# Antibody Fv variants against CobE

The target was the cobalamin biosynthesis protein CobE.

Target sequence: MTEISTAPTLVVGLGCQRGCPVSTLRALLDQALQAHQIELREIKALASIDLKREEPGLIELAEQLALPLMYFSSEQLAGYQPQLTHHSDIAFERTGCYGVAESAALALAEQLTQAPAKLLISRQKYAQATLALACAA

Starting Fv, numbered sequentially along each chain: VH: EVQLVQSGAEVKKPGSSVKVSCKASGYAALRYMLHWVRQAPGQGLEWIGEIMPFFGITKYNQKFKDRATLTVDKSTSTAYMELSSLRSEDTAVYYCARPRRSGSRTRLAVWGQGTLVTVSS VL: DIQMTQSPSSVSASVGDRVTITCKASQSVGDYLAWYQQKPGKSPKLLIYKFSGRQSGVPSRFSDSGSGTDFTLTISSLQPEDFATYFCQQFYSSPYTFGGGTKVEIK

Co-folded model of the target and the binder:
Amino acid sequence: MTEISTAPTLVVGLGCQRGCPVSTLRALLDQALQAHQIELREIKALASIDLKREEPGLIELAEQLALPLMYFSSEQLAGYQPQLTHHSDIAFERTGCYGVAESAALALAEQLTQAPAKLLISRQKYAQATLALACAA
Amino acid sequence: EVQLVQSGAEVKKPGSSVKVSCKASGYAALRYMLHWVRQAPGQGLEWIGEIMPFFGITKYNQKFKDRATLTVDKSTSTAYMELSSLRSEDTAVYYCARPRRSGSRTRLAVWGQGTLVTVSS
Amino acid sequence: DIQMTQSPSSVSASVGDRVTITCKASQSVGDYLAWYQQKPGKSPKLLIYKFSGRQSGVPSRFSDSGSGTDFTLTISSLQPEDFATYFCQQFYSSPYTFGGGTKVEIK
Repeated sequence: MTEISTAPTLVVGLGCQRGCPVSTLRALLDQALQAHQIELREIKALASIDLKREEPGLIELAEQLALPLMYFSSEQLAGYQPQLTHHSDIAFERTGCYGVAESAALALAEQLTQAPAKLLISRQKYAQATLALACAA
Repeated sequence: EVQLVQSGAEVKKPGSSVKVSCKASGYAALRYMLHWVRQAPGQGLEWIGEIMPFFGITKYNQKFKDRATLTVDKSTSTAYMELSSLRSEDTAVYYCARPRRSGSRTRLAVWGQGTLVTVSS
Repeated sequence: DIQMTQSPSSVSASVGDRVTITCKASQSVGDYLAWYQQKPGKSPKLLIYKFSGRQSGVPSRFSDSGSGTDFTLTISSLQPEDFATYFCQQFYSSPYTFGGGTKVEIK
């Protein structure tokens, strides 16, 4: 068992369209982690936007992974706009947030660590789902 | 199946505090939201607040913000609701409750048995 | 705070009767509403929340309708085990307020 180390805290931010299946979210997650050689057990938590708090796919993903899921308001996510690598006018119009996946990942990493967060995996898209991964020390 | 088991009934004097515990039987439930709700005798239900144990984040009904404190002891997976400066109108049954799934924030499907707190001179 | 006004406060009914309970929010809560049943001396029991309908084990005679500010719970044919107090709760925004309750009593 390693002592408490300087290993970064890794969190996944998720966005989705209404009705996005859990299989789509899981496939996107698995692909992103594999592409960056990150194991699922390294992920501490999931995040999304409060407007999606009743999406069955997100709820089921969190249950399948046995991971906590944090929701942020569009107001909480708005402060991360300067750090986004992708901006969606449609996402802003629908949610008040230009990039849900990236913003939620950054917000959660910062909240868990109280340290500045950065994107390790910028926005990935697959069908109805988006994903980002953030880290913080 | 997860059950929420609460501490026993308490009788308190005005001006004192009470601390009610809530523990999930058989499994640590740190990834679930936990809510606290009270019910005065013969009255309706009143939402006190919620805690996200894994994240350590609380939200309170503003009515209780200065008097209620929600905490979790992660080592024992036990949640606590403390209410200070007790008054006779705080006499109520206090419940903890949570959603069935970790990704759900509301829809209180699992309830503790309730803890009667009586505040009298 | 979003106030939930529930009516009637009580209703006397016979087995087989149709019972309708209403819940009105002081502002729109969209579809974020749940219904609970509570029997004397017991904890509340979740019956129905908007969208996916009734909880497992909840009889089909329980149904809900409404959106925004006006919601109803209907018991299509009242059974002896349905005599209880019913509460609505909005979970749109904190504080997640409850209606005042509707006591359904035997006539």

Binding was never measured; all structures and outcomes here are computed predictions.

## Trial 1: VH R to K at positions 31 and 101, R to P at position 105

VH R31 in CDR-H1, and R101 and R105 in CDR-H3, formed salt bridges with target E63, E60 and D50, respectively. Replacing all three was expected to weaken the complex. No reliable pose emerged to show which mutation mattered.

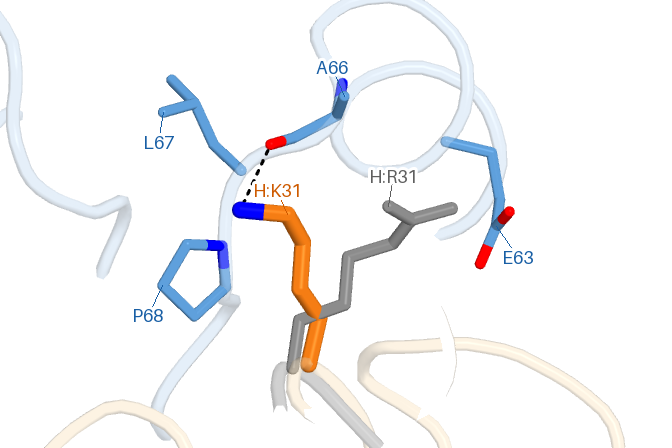
VH R to K at position 31 near target E63, A66 and P68, with the old side chain gray, the new one orange and the target blue. These views use one predicted model apiece and draw its polar contacts as dashes; the description keeps to bonds found in a majority of the models.

## Trial 2: VH R to Y at position 31, F to Y at position 55, R to W at position 107

VH R31 and R107 paired with target E63 and E54, while F55 in CDR-H2 lay against target A45, P68, M70, L108 and L112. With these mutations, predicted binding was reduced. The pose was uncertain, but losing two salt bridges and bringing a hydroxyl to a hydrophobic patch could both have hurt.

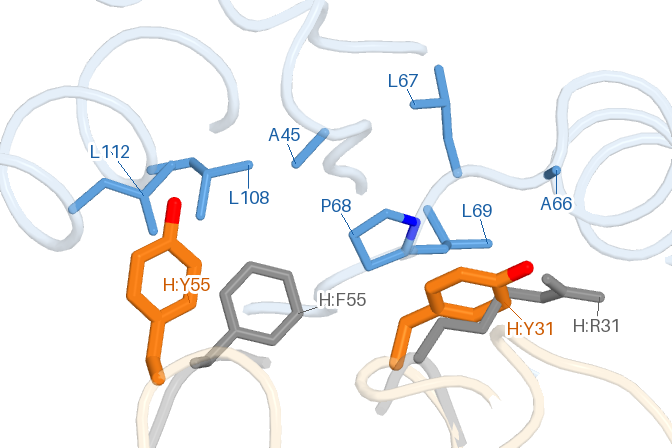
VH Y31 and Y55, overlaid on the earlier pose, near target A66, P68 and L112.

## Trial 3: VH R to P at position 105

VH R105 paired with target D50 and touched Y71, but sat near the target's like-charged R53. Modelled affinity with proline alone turned out lower. The Fv could not be placed reliably, so the lost salt bridge was only a possible cause.

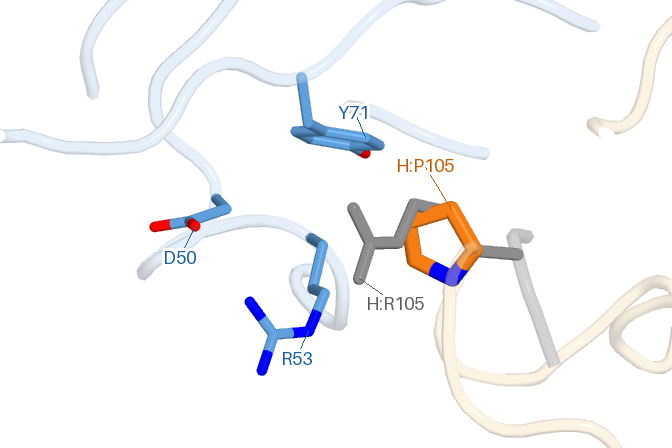
VH R to P at position 105 near target D50, R53 and Y71.

## Trial 4: VH R to M at position 105, R to Y at position 107

These arginines bridged to target D50 and E54. Replacing both was a predicted setback. No dependable pose resulted; presumably neutral side chains complemented those carboxylates less well.

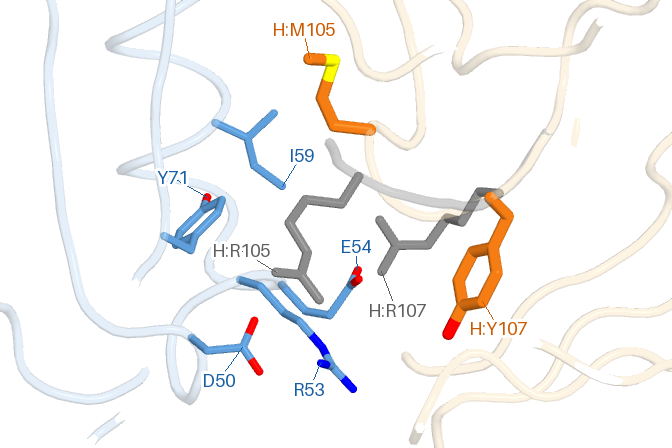
VH M105 and Y107, overlaid on the earlier pose, near target D50, R53 and E54.

## Trial 5: VH R to K at position 31

VH R31 paired with target E63 and rested against A66 and P68. With lysine there, the computed interaction suffered. Lysine kept the charge, so its shorter reach may have mattered in this background, though the geometry was unresolved.

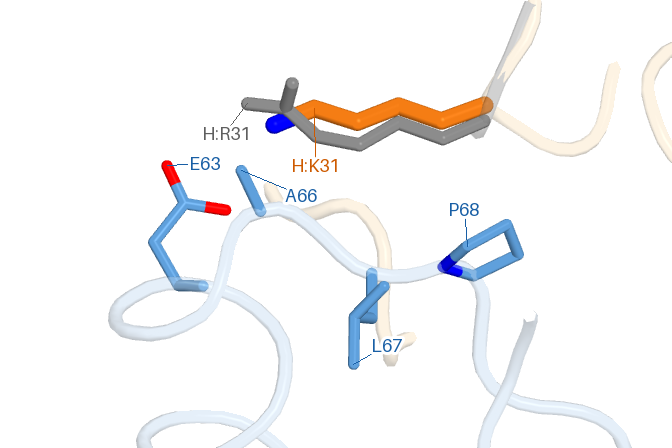
VH R to K at position 31 near target E63, A66 and P68.

## Trial 6: VH Y to K at position 32, S to K at position 102; VL F to R at position 91

VH Y32 grazed target E63, and VH S102 grazed target A62, E63 and L67. In CDR-L3, the VL F91 backbone hydrogen-bonded to target R53. The three basic replacements were expected to weaken the complex. They yielded no trustworthy pose, suggesting that extra positive charge near acidic residues was not enough.

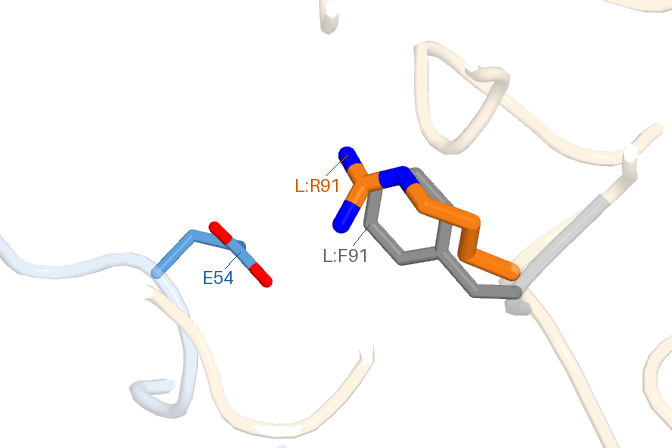
VL F to R at position 91, overlaid on the earlier pose, near target E54.

## Trial 7: VH S to Y at position 102, G to L at position 103

VH S102 made only glancing contact, while the VH G103 backbone hydrogen-bonded to target Y71. With both enlarged, predicted binding was reduced. Placement was uncertain, but the bulk may have kept CDR-H3 from approaching closely.

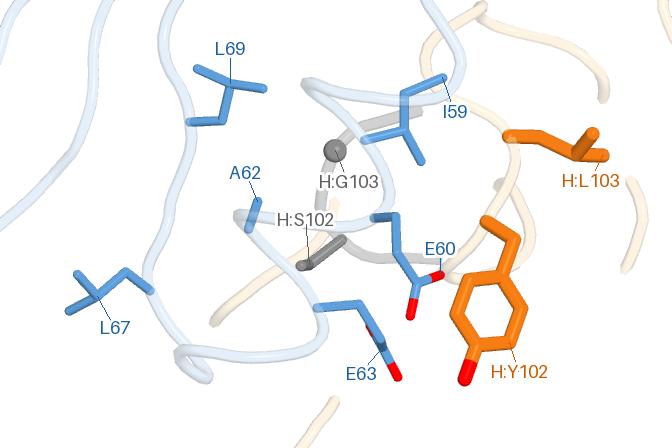
VH Y102 and L103, overlaid on the earlier pose, near target I59, E63 and L69.

## Trial 8: VH R to K at position 31, S to I at position 102, R to P at position 105

VH R31 and R105 bridged to target E63 and D50, and VH S102 skimmed the target helix at A62 and E63. The combination was a large predicted improvement and became the current lead.

VH K31 hydrogen-bonded to the target A66 backbone and touched P68. VH I102 made a backbone hydrogen bond to target E63 and packed against A66, while VH P105 lay against target R53 and Y71. Elsewhere, VH M33 gained target M70 and VH M52 gained target P68, while VH F55 lost target M70 and L108.

The lysine and proline had each hurt alone, which pointed toward isoleucine, but it was never tried separately. Its packing may have seated the loop so that proline's rigidity, and the relief of repulsion from target R53, became useful.

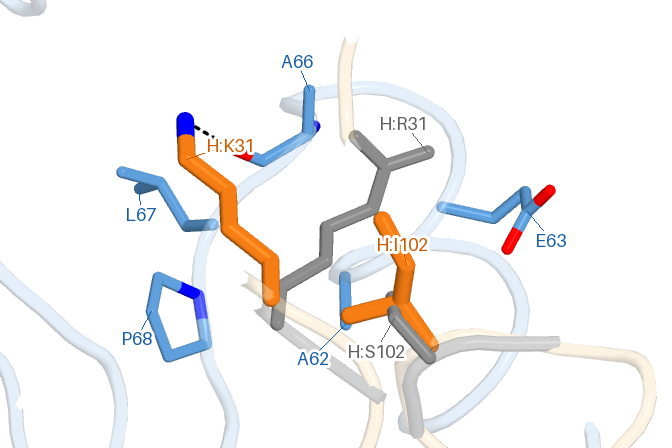
The new VH K31 and I102 near target E63, A66 and P68.

## Trial 9: VH G to Y at position 103

In the current lead, VH G103 still bonded through its backbone to target Y71. With tyrosine, the modelled interaction suffered badly. No credible pose remained; as with leucine earlier, there was probably too little room for a large side chain.

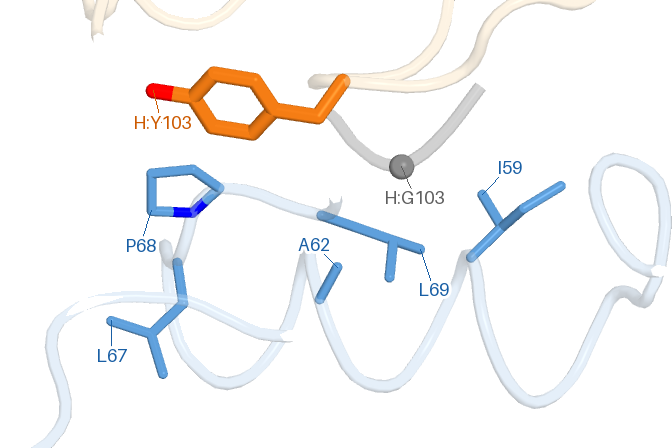
VH G to Y at position 103 near target I59, A62 and L69.

## Trial 10: VH F to W at position 54; VL Y to E at position 32, Y to W at position 92

VH F54 touched target P68, VL Y32 in CDR-L1 covered target R53 and E54, and the VL Y92 backbone bonded to target R53. These mutations were expected to weaken the complex. Both tryptophans kept the old contacts. VL E32 gained a salt bridge to target R53 but sat beside target E54, where repulsion may have outweighed that gain.

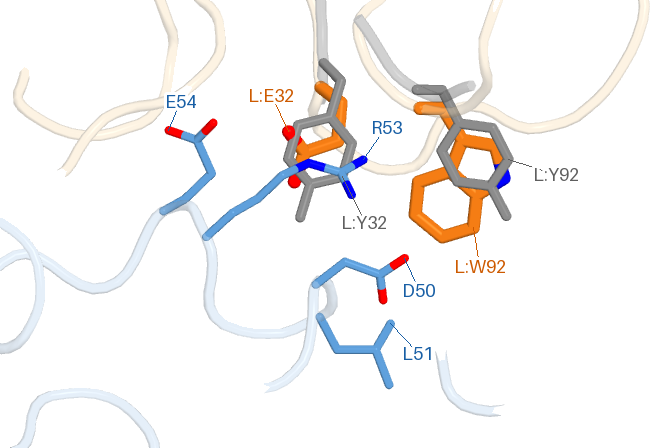
The new VL E32 and W92 near target D50, R53 and E54.

## Trial 11: VH R to S at position 101, I to S at position 102

VH R101 packed against target I59 and E63 and paired with E60; VH I102 engaged target E63 and A66. With two serines, predicted binding was sharply reduced. VH S101 hardly reached the helix, VH S102 bonded to the target L67 backbone instead, and CDR-H1 and CDR-H2 contacts shifted. Lost helix packing was the likely cause, though neither mutation was isolated.

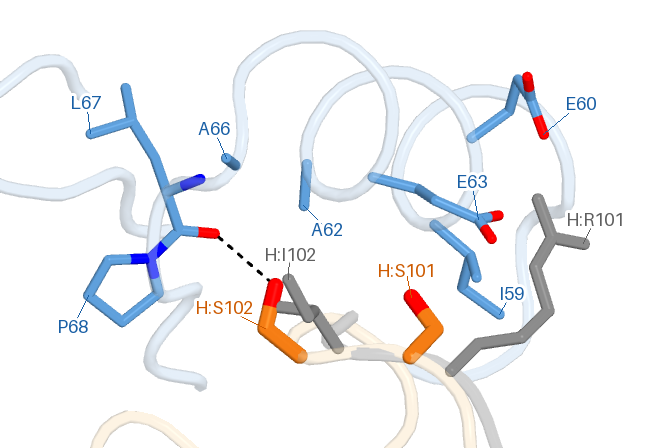
The new VH S101 and S102 near target I59, E63 and L67.

## Trial 12: VH R to G at position 101

VH R101 lay across target I59, E60 and E63. Computed affinity with glycine turned out far lower. The pose became unreliable, plausibly because glycine removed all side-chain packing and loosened the loop.

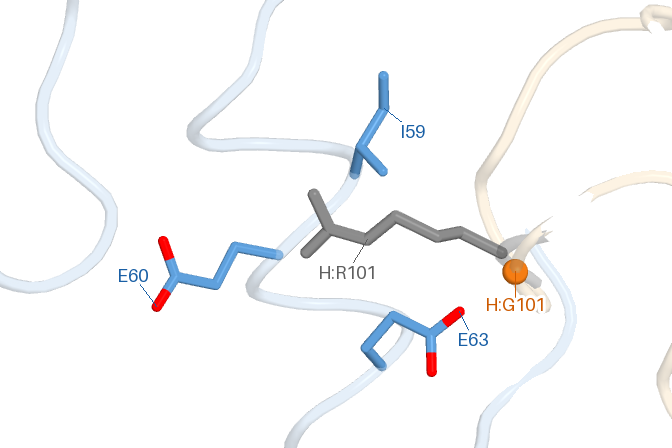
VH R to G at position 101 near target I59, E60 and E63.

## Trial 13: VL F to Y at position 91

VL F91 held target R53 through a backbone hydrogen bond. Tyrosine was a predicted improvement and was carried forward. It kept that bond and added another to target E54, most likely through its hydroxyl, a good donor for a carboxylate.

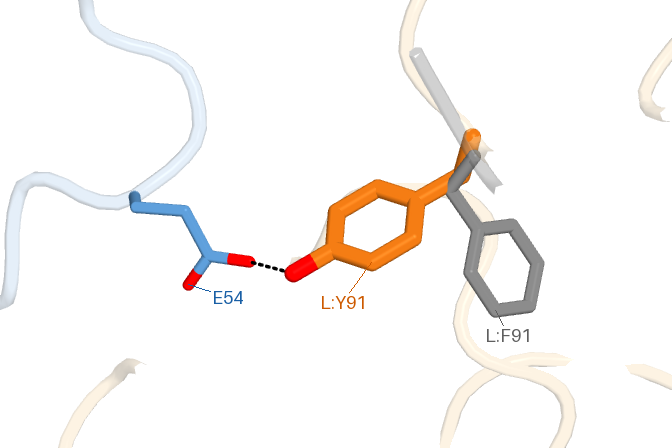
VL F to Y at position 91 near target E54.

## Trial 14: VH K to R at position 31, F to L at position 54

VH K31 bonded to the target A66 backbone and touched P68, which VH F54 by now only brushed. The modelled interaction benefited, and this variant became the current lead. VH R31 kept lysine's contacts and VH L54 packed against target P68, although VH I57 lost target M70. Leucine may have fitted the proline ring better, but the two contributions were not separated.

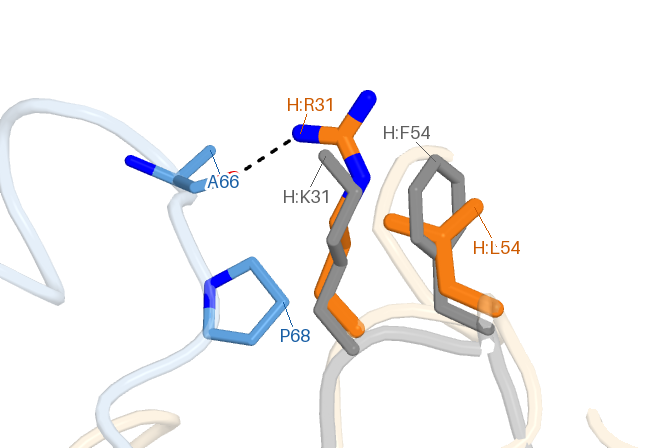
The new VH R31 and L54 near target A66 and P68.

## Trial 15: VH R to Y at position 31

VH R31 hydrogen-bonded to the target A66 backbone and leaned on P68. Tyrosine was expected to weaken the complex. It packed against target A66, L67 and P68 without that bond, and VH F55 lost target K44. The added packing apparently did not repay these losses.

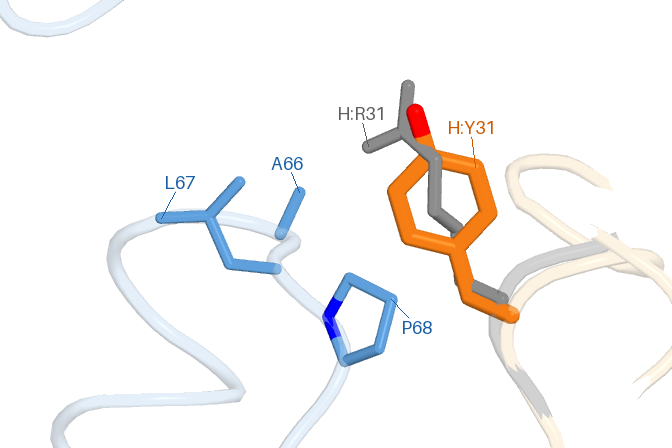
VH R to Y at position 31 near target A66, L67 and P68.

## Trial 16: VH R to N at position 101

VH R101 still paired with target E60 and packed against I59 and E63. With asparagine, predicted binding was roughly maintained, and the current lead stood. The packing survived without the salt bridge. Given the glycine and serine results, covering the helix probably mattered more than charge.

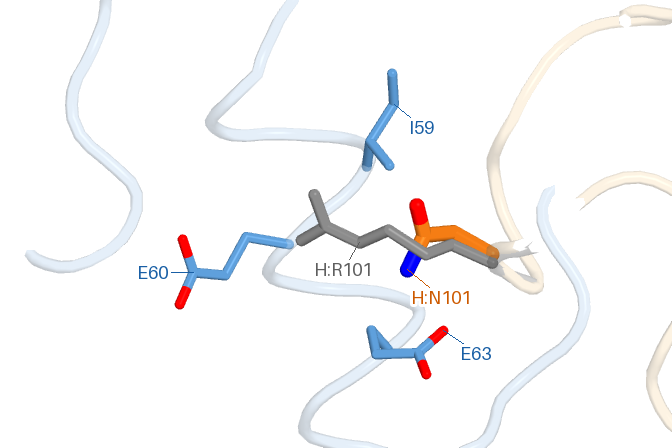
VH R to N at position 101 near target I59, E60 and E63.

## Trial 17: VL F to Y at position 51

VL F51 in CDR-L2 rested against target E54. Modelled affinity with tyrosine turned out essentially unchanged, and phenylalanine was kept. The contact persisted, and the hydroxyl apparently found no partner.

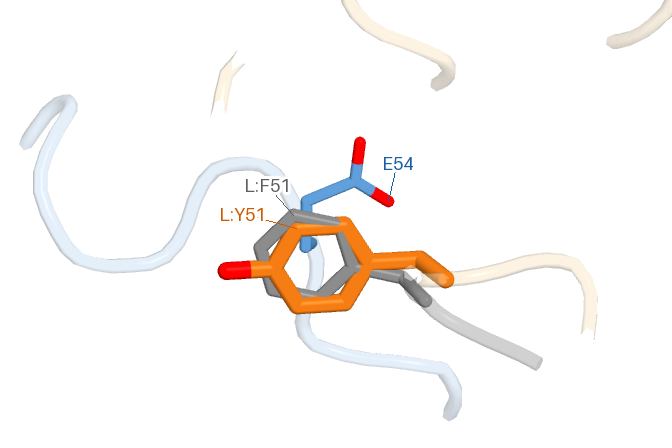
VL F to Y at position 51 near target E54.

## The final design and what CobE wants

The trial 14 variant ranked highest, with predicted binding far better than the start. It differed from the start by VH L54, I102 and P105 and VL Y91.

Final sequence: VH: EVQLVQSGAEVKKPGSSVKVSCKASGYAALRYMLHWVRQAPGQGLEWIGEIMPLFGITKYNQKFKDRATLTVDKSTSTAYMELSSLRSEDTAVYYCARPRRIGSPTRLAVWGQGTLVTVSS VL: DIQMTQSPSSVSASVGDRVTITCKASQSVGDYLAWYQQKPGKSPKLLIYKFSGRQSGVPSRFSDSGSGTDFTLTISSLQPEDFATYFCQQYYSSPYTFGGGTKVEIK

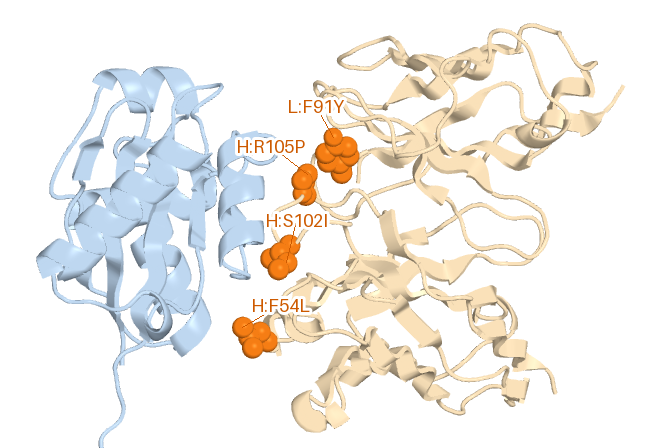
The final complex, with CobE pale blue, the Fv pale orange and side chains that differ from the start as orange spheres.

The predictions favored a CDR-H3 fitted closely to the target helix around I59 to E63. That meant enough side chain to pack at VH 101 (R or N), glycine at VH 103 for the backbone bond to target Y71, and hydrophobic VH I102 together with P105. Around target A66, P68 and M70, they favored a long hydrogen-bond donor at VH 31 beside nonpolar VH M33, M52, L54 and F55. Target R53 and E54 were best met by aromatics at VL 32, 51, 91 and 92, with a hydroxyl at VL 91 and a salt bridge from VH R107.

The predictions disfavored bulk at VH 103, very small residues at VH 101, tyrosine at VH 31 and VH P105 on its own. Less certainly, since these came with other mutations, they also argued against replacing VH R107 or placing an acidic side chain beside target E54.